The target is a DUF2277 domain-containing protein.

Target sequence: MCRNIKPLFNFDPPATDEEINLASFQFVRKVSGFTKPSKINEEAFNKAILEVSKNVREMFNNMSTNSKPKNRDIEKEKAKKRFVKSRGV

Starting minibinder: HSIEEYLEMLQEAIERSGPYGSPEMVRAGRNFIRAIRRAPRMDPRVRRAAEMALRFIDDHEEPEFYEEIRDYLLFLIYMYERAKKAAEEAAAQ

Predicted complex (target, then binder):
């Protein structure tokens, strides 16, 4: 499971382009099996990241919710508690 | 050191640390981030990626987060190298 792709919808302040690009970079890396693209694959790799990022932004713009926006500090604390528990064996 | 020297040191630290990261990687990452933040003509997207990485590192100093820090640093390197290539292509025209 990829724990490095974090939820980004319905945050205050809203997800930045950098946050979305990071998530897209992680997705493309995992699916492709490349940590870094070779020279001949750079264009396809870069295009995939850009298009995934664009689609994620569009998706967020077309979604709605009545839920109170999430706070990054609160969600960070929740993730730390879950991470510590999951590593306990 | 130049920004390229900091990048090389970070890349070497990442390689030595393997998939899980290391304190050496984190130190090299902070040094590279600092160089980016102080550069007068740095691509704003690279600068923002550096700030995002720095905030994560500052909030997650424990070794169990080194793997995730590594992902932020890999992304920052990707953003920097892409911006550098774009600048080199523009200069060649």
């Amino acid at each position: 499971m990829c724990r490095n792709i974090k939820p980004l919808f319905n945050f205050d302040p809203p997800a930045t382009d950098e946050e979305i690009n990071l998530a897209s970079f992680q997705f493309v890396r995992k699916v492709s099996g490349f940590t870094k693209p070779s020279k001949i694959n750079e264009e396809a790799f870069n295009k995939a990241i850009l298009e995934v990022s664009k689609n994620v932004r569009e998706m967020f713009n077309n979604m709605s919710t009545n839920s109170k926006p999430k706070n990054r500090d609160i969600e960070k604390e929740k993730a730390k508690k879950r991470f510590v528990k999951s590593r306990g064996v | 050191h130049s920004i390229e020297e900091y990048l090389e040191m970070l890349q070497e630290a990442i390689e030595r640390s393997g998939p899980y990261g290391s304190p050496e990687m984190v130190r090299a990452g902070r040094n590279f981030i600092r160089a980016i933040r102080r550069a007068p003509r740095m691509d704003p997207r690279v600068r923002r990626a550096a700030e995002m990485a720095l905030r994560f590192i500052d909030d997650h100093e424990e070794p169990e987060f080194y793997e995730e820090i590594r992902d932020y640093l890999l992304f920052l390197i990707y953003m920097y190298e892409r911006a550098k290539k774009a600048a080199e292509e523009a200069a060649a025209q």

All structures and outcomes here are computed predictions, and none has been measured in an experiment.

Round 1 makes Glu64Asp/Lys85Asn in the binder's fourth helix, where Glu64 rests against target Phe83 and Lys85 forms a salt bridge with target Glu42. So edited, the binder is predicted to bind much as before. Asp64 still meets Phe83, while Asn85 only grazes Glu42, suggesting that this salt bridge contributes little. Neither edit is kept.

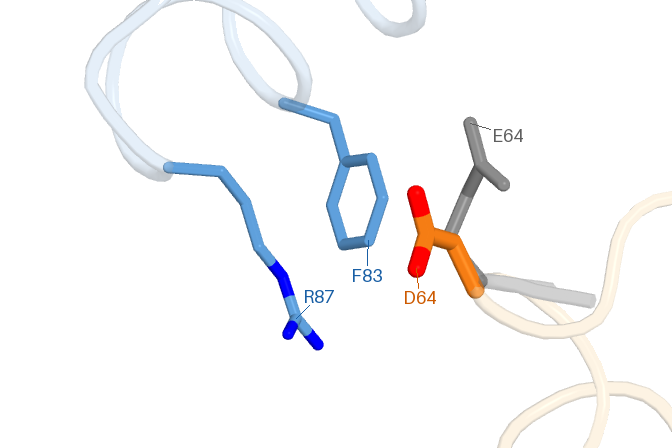
Glu64Asp, with the old side chain in gray, the new one in orange, and target Phe83 and Arg87 in blue. Throughout, dashed lines are the polar contacts of just the one model drawn; the text goes by what most predictions agree on, which may be fewer bonds.

Round 2 tries Ala49Leu/Leu74Tyr. Ala49, in helix 3, brushes target Glu18, and Leu74, in helix 4, lies against target Phe25 and Thr35. The pair weakens predicted affinity and is dropped. Tyr74 trades Thr35 for target Arg29, Leu49 finds no steady partner, and binder Met52 loses target Glu19 and Leu22. The added bulk may displace helix 3.

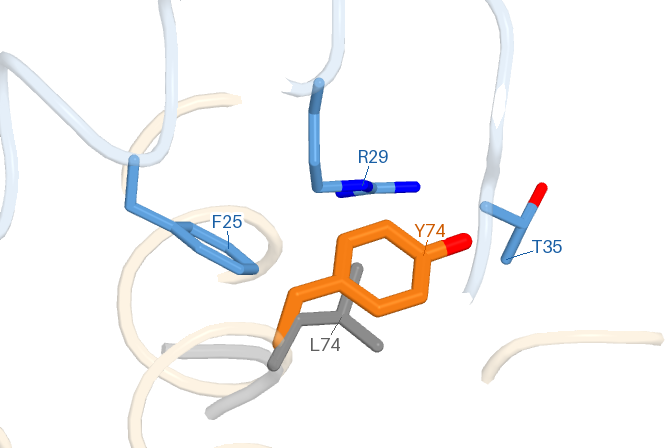
Leu74Tyr beside target Phe25, Arg29 and Thr35.

Round 3 combines Met52Asn/Asp59Glu/Phe75Gly. In helix 3, Met52 covers target Glu18, Glu19 and Leu22, while Asp59 pairs with target Lys76. In helix 4, Phe75 sits on target Asn21, Leu22 and Phe25. Under these edits, modelled affinity falls steeply. The binder cannot be placed reliably, plausibly because so much nonpolar surface is gone.

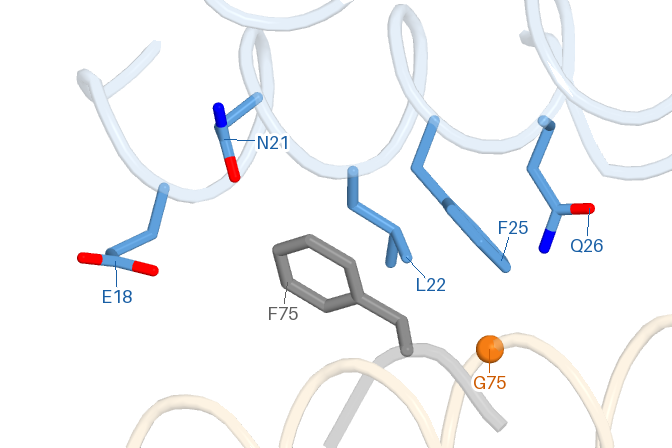
Phe75Gly beside target Asn21, Leu22 and Phe25.

Round 4 makes Met52Leu/Tyr78Lys/Arg82Gly. Met52 reaches target Leu22; in helix 4, Tyr78 lies on target Phe25 and Ile49 and hydrogen-bonds to target Asn46, which Arg82 skims. Once these edits are made, the predicted interaction is undermined. Leu52 misses Leu22, Lys78 loses the hydrogen bond, and Gly82 has no lasting contact. Lysine is probably a poor substitute for a ring on this nonpolar patch, and glycine may loosen the helix.

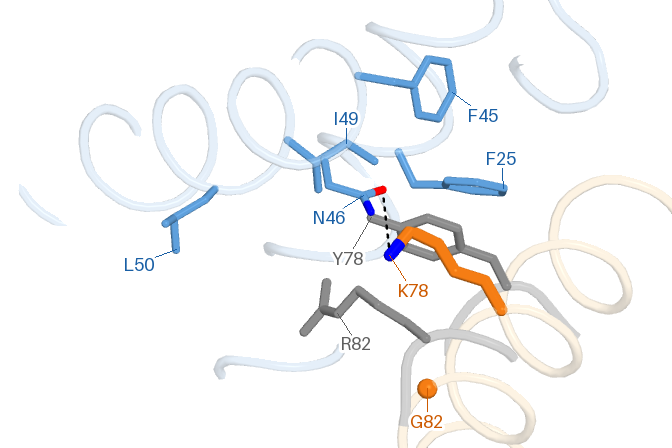
Tyr78Lys/Arg82Gly near target Phe25, Asn46, Ile49 and Leu50.

Round 5 introduces Tyr72Ala/Glu81Tyr in helix 4, where Tyr72 touches target Leu22 and Glu81 pairs with target Lys36. This variant is expected to bind worse. Ala72 hardly reaches Leu22, and Tyr81 leans on Lys36 without a charge to offer. Either loss could be responsible.

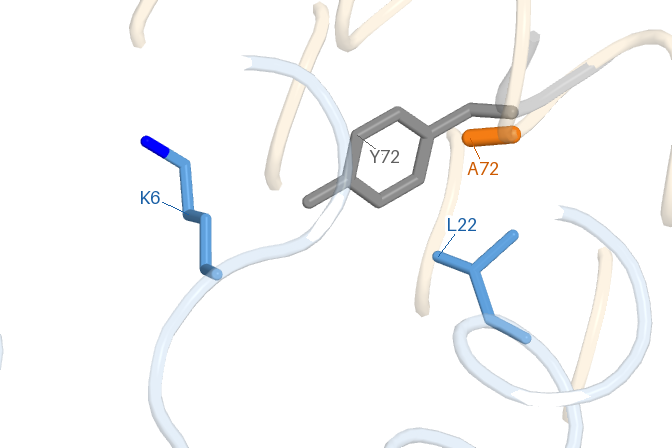
Tyr72Ala with target Lys6 and Leu22.

Round 6 tries Phe75Asn/Glu81Leu, replacing the ring over target Leu22 and Phe25 and the acid opposite target Lys36. The binder is now predicted to bind less readily. Asn75 keeps both nonpolar neighbours and hydrogen-bonds to target Asn21, Leu81 disengages, and binder Tyr78 loses its bond to target Asn46. A small amide probably covers this patch less well than a ring.

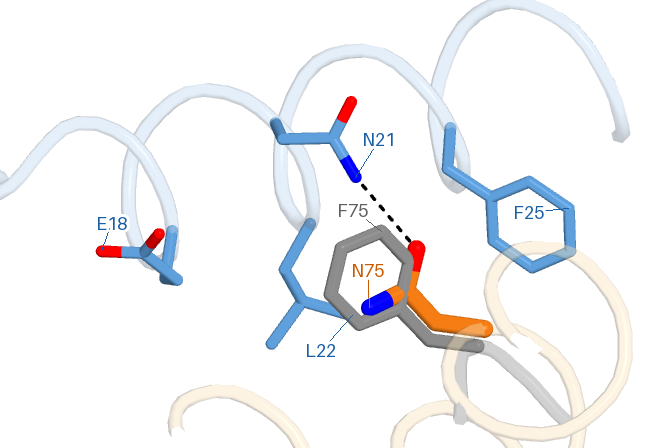
Phe75Asn among target Glu18, Asn21, Leu22 and Phe25.

Round 7 pairs Asp71Arg/Phe75Leu. Asp71 hydrogen-bonds to target Asn4 and Gln26 and forms a salt bridge with target Arg29, one turn from where Phe75 meets target Phe25. These edits sharply weaken computed affinity, and the starting sequence remains the best design so far. No dependable binding arrangement emerges. Repulsion between Arg71 and Arg29 is a likely cause, though the lost ring may contribute.

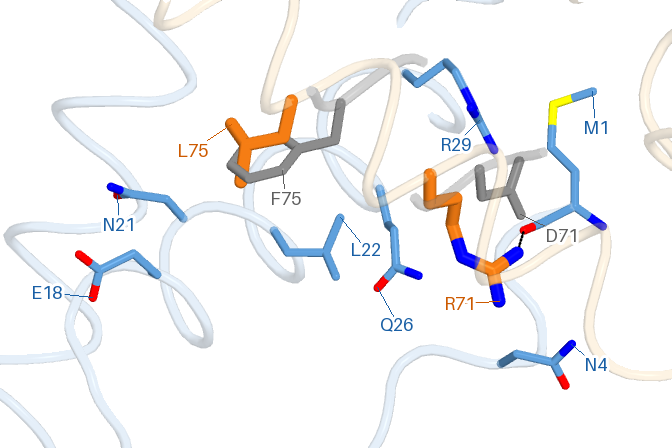
Asp71Arg/Phe75Leu with target Asn4, Asn21, Leu22, Gln26 and Arg29.

Round 8 makes Ala53Val/Arg82Met. Ala53, in helix 3, has no regular target contact, and Arg82 only skims target Asn46 and Leu50. Under this pair, predicted affinity goes up, making it the best design so far. Met82 settles against Asn46 and Val53 stays off the target, while binder Asp71 loses its hold on target Gln26. Methionine may suit this uncharged patch better, or valine may improve the binder's own packing.

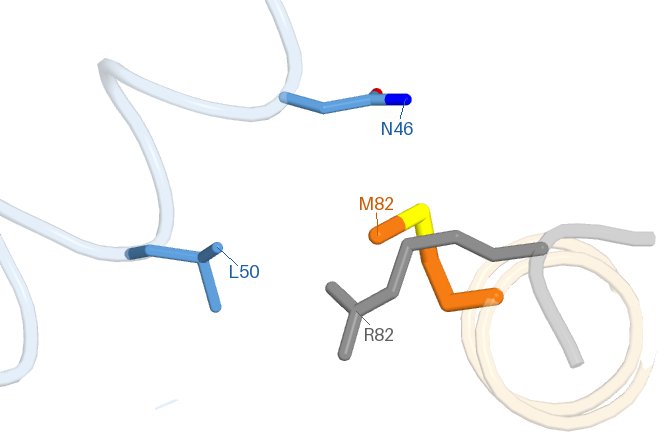
Arg82Met beside target Asn46 and Leu50.

Round 9 adds Tyr6His/Arg70Trp/Tyr78Trp. Tyr6, in helix 1, is off the interface; Arg70, in helix 4, sits near the like charge of target Arg29; and Tyr78 rests on target Phe25 and Ile49. Once these edits are made, the modelled interaction is strengthened, and all are carried forward. Trp70 meets target Thr35, Trp78 keeps the packing and hydrogen-bonds to target Asn46, and His6 stays clear. Relieved repulsion and a better aromatic fit are both plausible reasons.

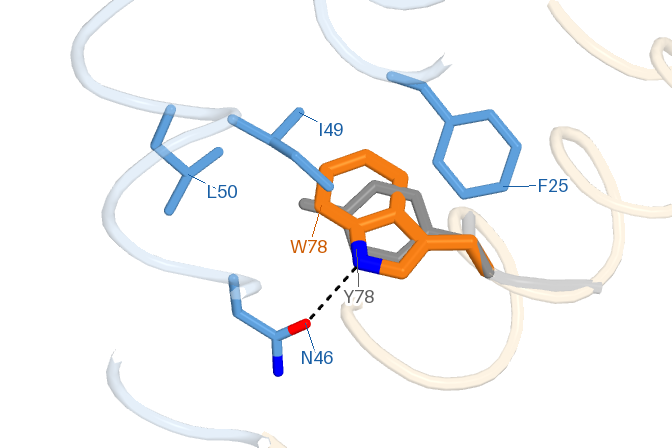
Tyr78Trp with target Phe25, Asn46, Ile49 and Leu50.

Round 10 tries Glu12Arg/Pro19Glu, in helix 1 and the following loop, where neither residue holds a target contact. This variant is predicted to bind about the same and is set aside. Glu19 grazes target Arg3, and binder Glu67 gains a salt bridge to it, apparently adding little.

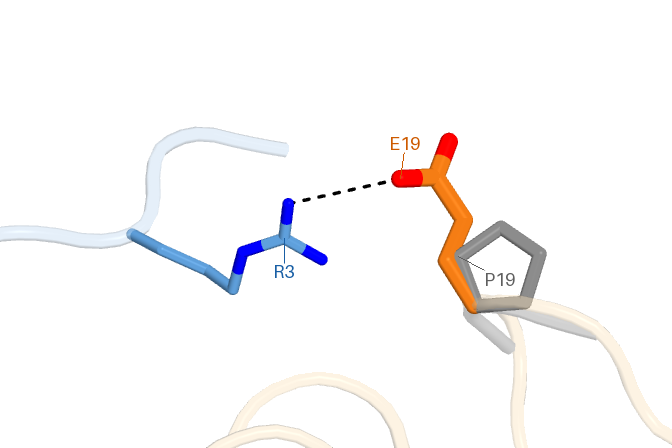
Pro19Glu near target Arg3.

Round 11 makes Tyr72Arg/Glu89Ala in helix 4. Tyr72 now hydrogen-bonds to target Lys6 and touches target Leu22, while Glu89 has no steady partner. With these edits, the binder is expected to bind more readily and becomes the best design so far. Arg72 keeps Leu22 but brings a like charge near Lys6. Binder Asp71 regains its hydrogen bond to target Gln26, and binder Leu74 leaves target Thr35. These mixed changes do not clearly explain the gain.

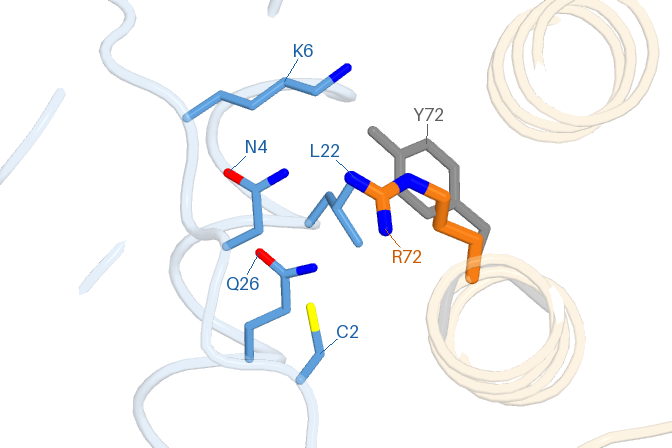
Tyr72Arg with target Lys6, Leu22 and Gln26.

Round 12 combines Arg48Glu/Arg72Met/Phe75Leu. Arg48, in helix 3, forms a salt bridge with target Glu18, while Arg72 and Phe75 share target Leu22. The combination greatly weakens predicted affinity and is discarded. The complex is too uncertain to show contacts, but an acid facing Glu18 and the missing ring are both suspects.

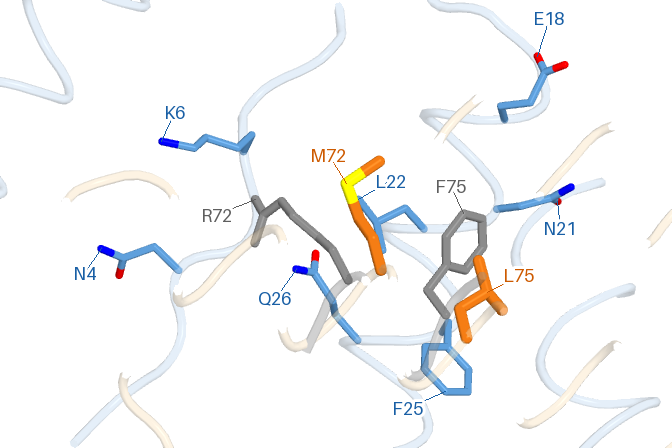
Arg72Met/Phe75Leu near target Lys6, Asn21, Leu22 and Phe25.

Round 13 tries Pro19Glu/Pro23Glu, replacing prolines in a loop and in helix 2 that lack regular target contacts. Under these edits, computed affinity holds steady, and neither is kept. Binder Asp71 gains packing against target Gln26, but both glutamates remain off the interface, which probably explains the result.

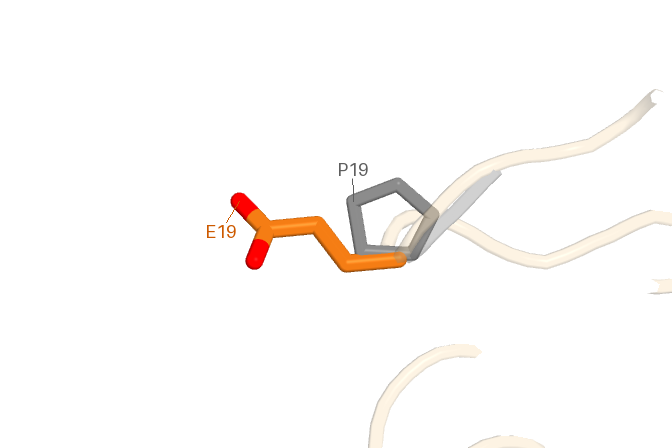
Pro19Glu, with no target residue close enough to draw.

Round 14 makes Ala49Leu/Glu67Asp. Ala49 lightly touches target Glu18, and Glu67, in helix 4, just reaches target Cys2. Once both are changed, the predicted interaction is severely undermined, so the pair is dropped. There is no trustworthy placement to explain why. Ala49Leu also appears in the round 2 setback, hinting at crowding, though it is isolated in neither.

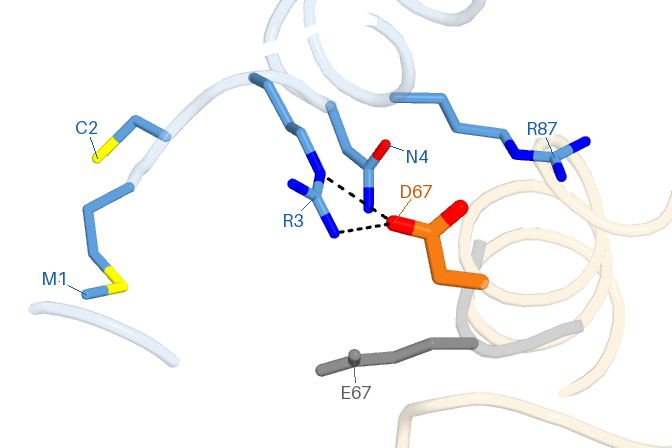
Glu67Asp with target Cys2, Arg3, Asn4 and Arg87.

Round 15 introduces Ala39Asp/Asp58Glu, in a loop and in helix 3, at positions without stable target contacts. The variant is modelled as binding about equally well and is not retained. Neither new acid engages the target, and binder Glu68 loses its contact with target Cys2 at no apparent cost.

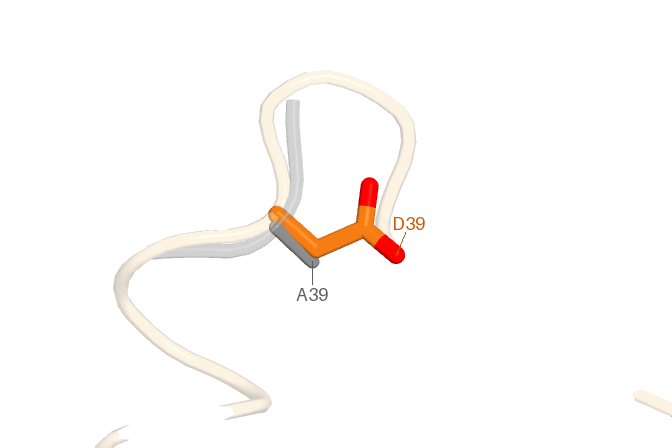
Ala39Asp, with no target residue within drawing range.

Round 16 tries Glu12Arg/Arg47Lys, in helices 1 and 3, where neither residue engages the target. The edited binder is predicted to bind as before and is set aside. Both replacements stay unengaged. Binder Arg72 no longer sits close to target Lys6, so that like-charge pairing may matter little.

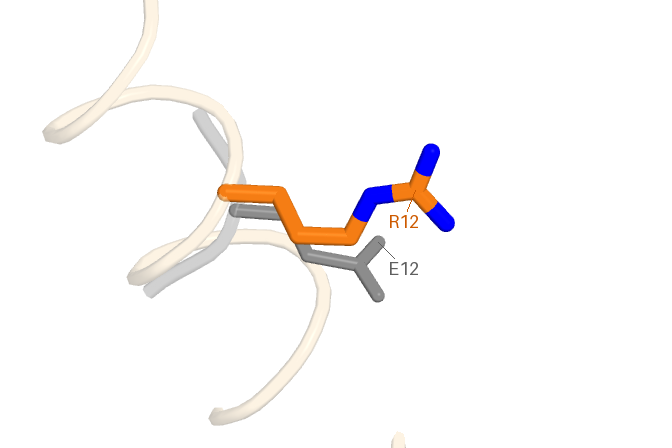
Glu12Arg, with no target residue near enough to show.

Round 17 combines Arg45Phe/Arg48Glu/Phe75Tyr. In helix 3, Arg45 brushes target Glu18 and Arg48 pairs with it, while Phe75 covers target Asn21, Leu22 and Phe25. These edits weaken modelled affinity by a wide margin and are dropped. Phe45 only grazes Glu18, Glu48 presses a like charge against it, and Tyr75 hydrogen-bonds to it while keeping the ring's contacts. The charge reversal is the likeliest cause, consistent with round 12, but the other edits cannot be cleared.

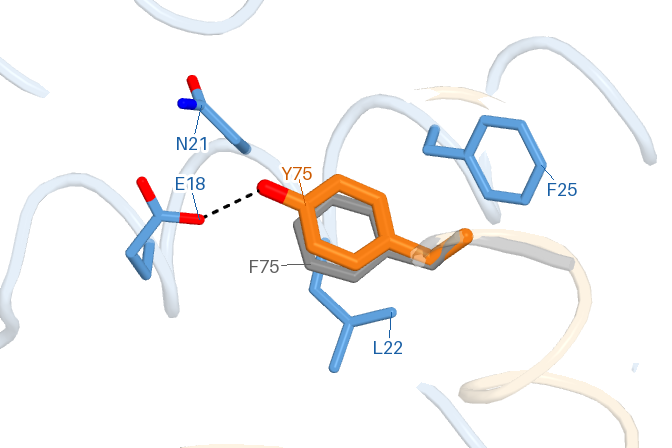
Phe75Tyr among target Glu18, Asn21, Leu22 and Phe25.

Round 18 makes Ala39Asp/Arg45Lys, changing a loop residue off the interface and the arginine that skims target Glu18. Under this pair, expected affinity stays about level, and neither edit is kept. Asp39 remains clear, and Lys45 preserves both the charge and the light contact, so the target probably encounters little difference.

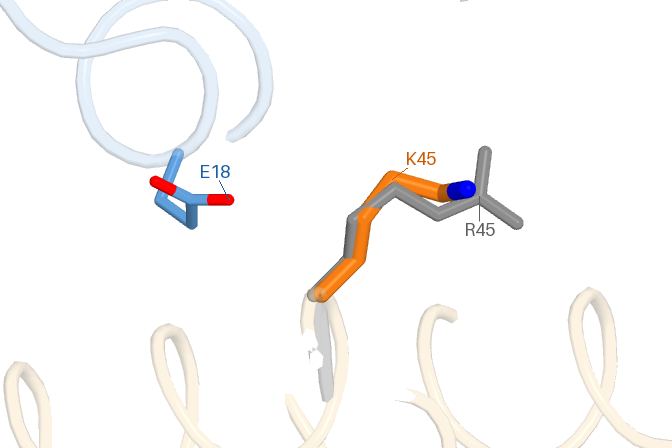
Arg45Lys beside target Glu18.

Round 19 tries Arg48Tyr/Glu62Asn. Arg48 holds the salt bridge to target Glu18, and Glu62, in a loop, has no consistent target contact. Once these edits are made, the predicted interaction is weakened, and they are discarded. Tyr48 lies against target Thr16 and Glu18, while Asn62 stays unengaged. The extra packing apparently cannot replace the charge pair.

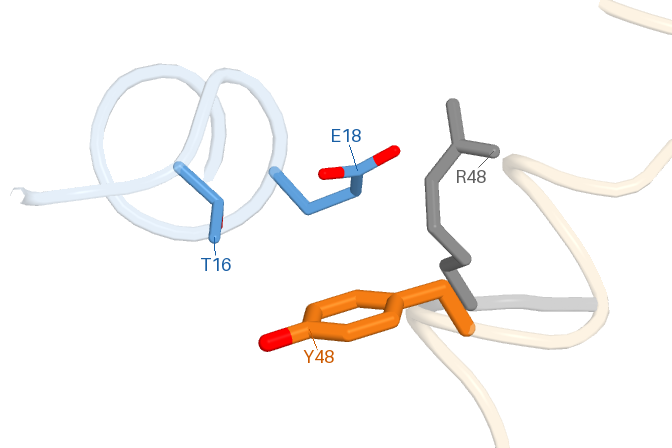
Arg48Tyr with target Thr16 and Glu18.

The best design overall comes from round 11 and carries Tyr6His/Ala53Val/Arg70Trp/Tyr72Arg/Tyr78Trp/Arg82Met/Glu89Ala. It is predicted to bind far better than the starting design, with a confidently modelled interface.

Final sequence: HSIEEHLEMLQEAIERSGPYGSPEMVRAGRNFIRAIRRAPRMDPRVRRAAEMVLRFIDDHEEPEFYEEIWDRLLFLIWMYEMAKKAAEAAAAQ

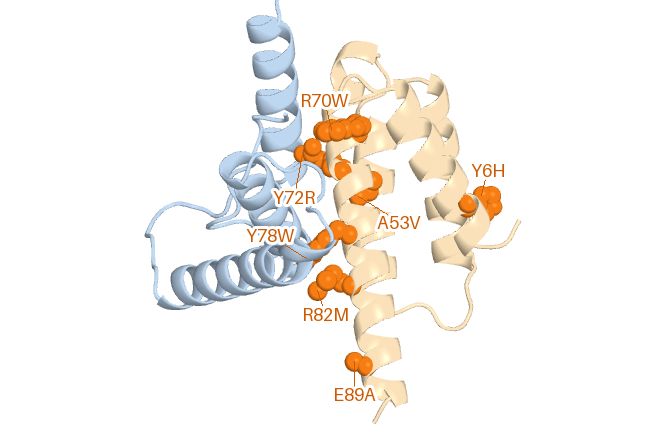
The final complex, with the target in pale blue, the binder in pale orange, and side chains that differ from the start as orange spheres.

The predictions favor a binder whose fourth helix lays large side chains across target Leu22, Phe25 and Ile49. Binder Phe75 and Trp78 form the centre, with Trp78 also hydrogen-bonding to target Asn46. Around them, the preferred design has Leu74 on Phe25, a side chain at 72 long enough to reach Leu22, an uncharged ring at 70 against target Thr35, and methionine at 82. Helix 3 adds the flexible, nonpolar Met52. Complementary charges surround this patch: binder Arg48 faces target Glu18, binder Asp71 faces target Arg29, and binder Asp59 faces target Lys76.

The predictions argue against removing the positive charge at binder position 48, putting one at 71, replacing Phe75, giving up the ring at 78, or enlarging Ala49 to leucine. Each of these preferences is inferred from edits made in groups. The substitutions tried at binder positions 12, 19, 23, 39, 47 and 58, outside the main interface, offer no predicted gain.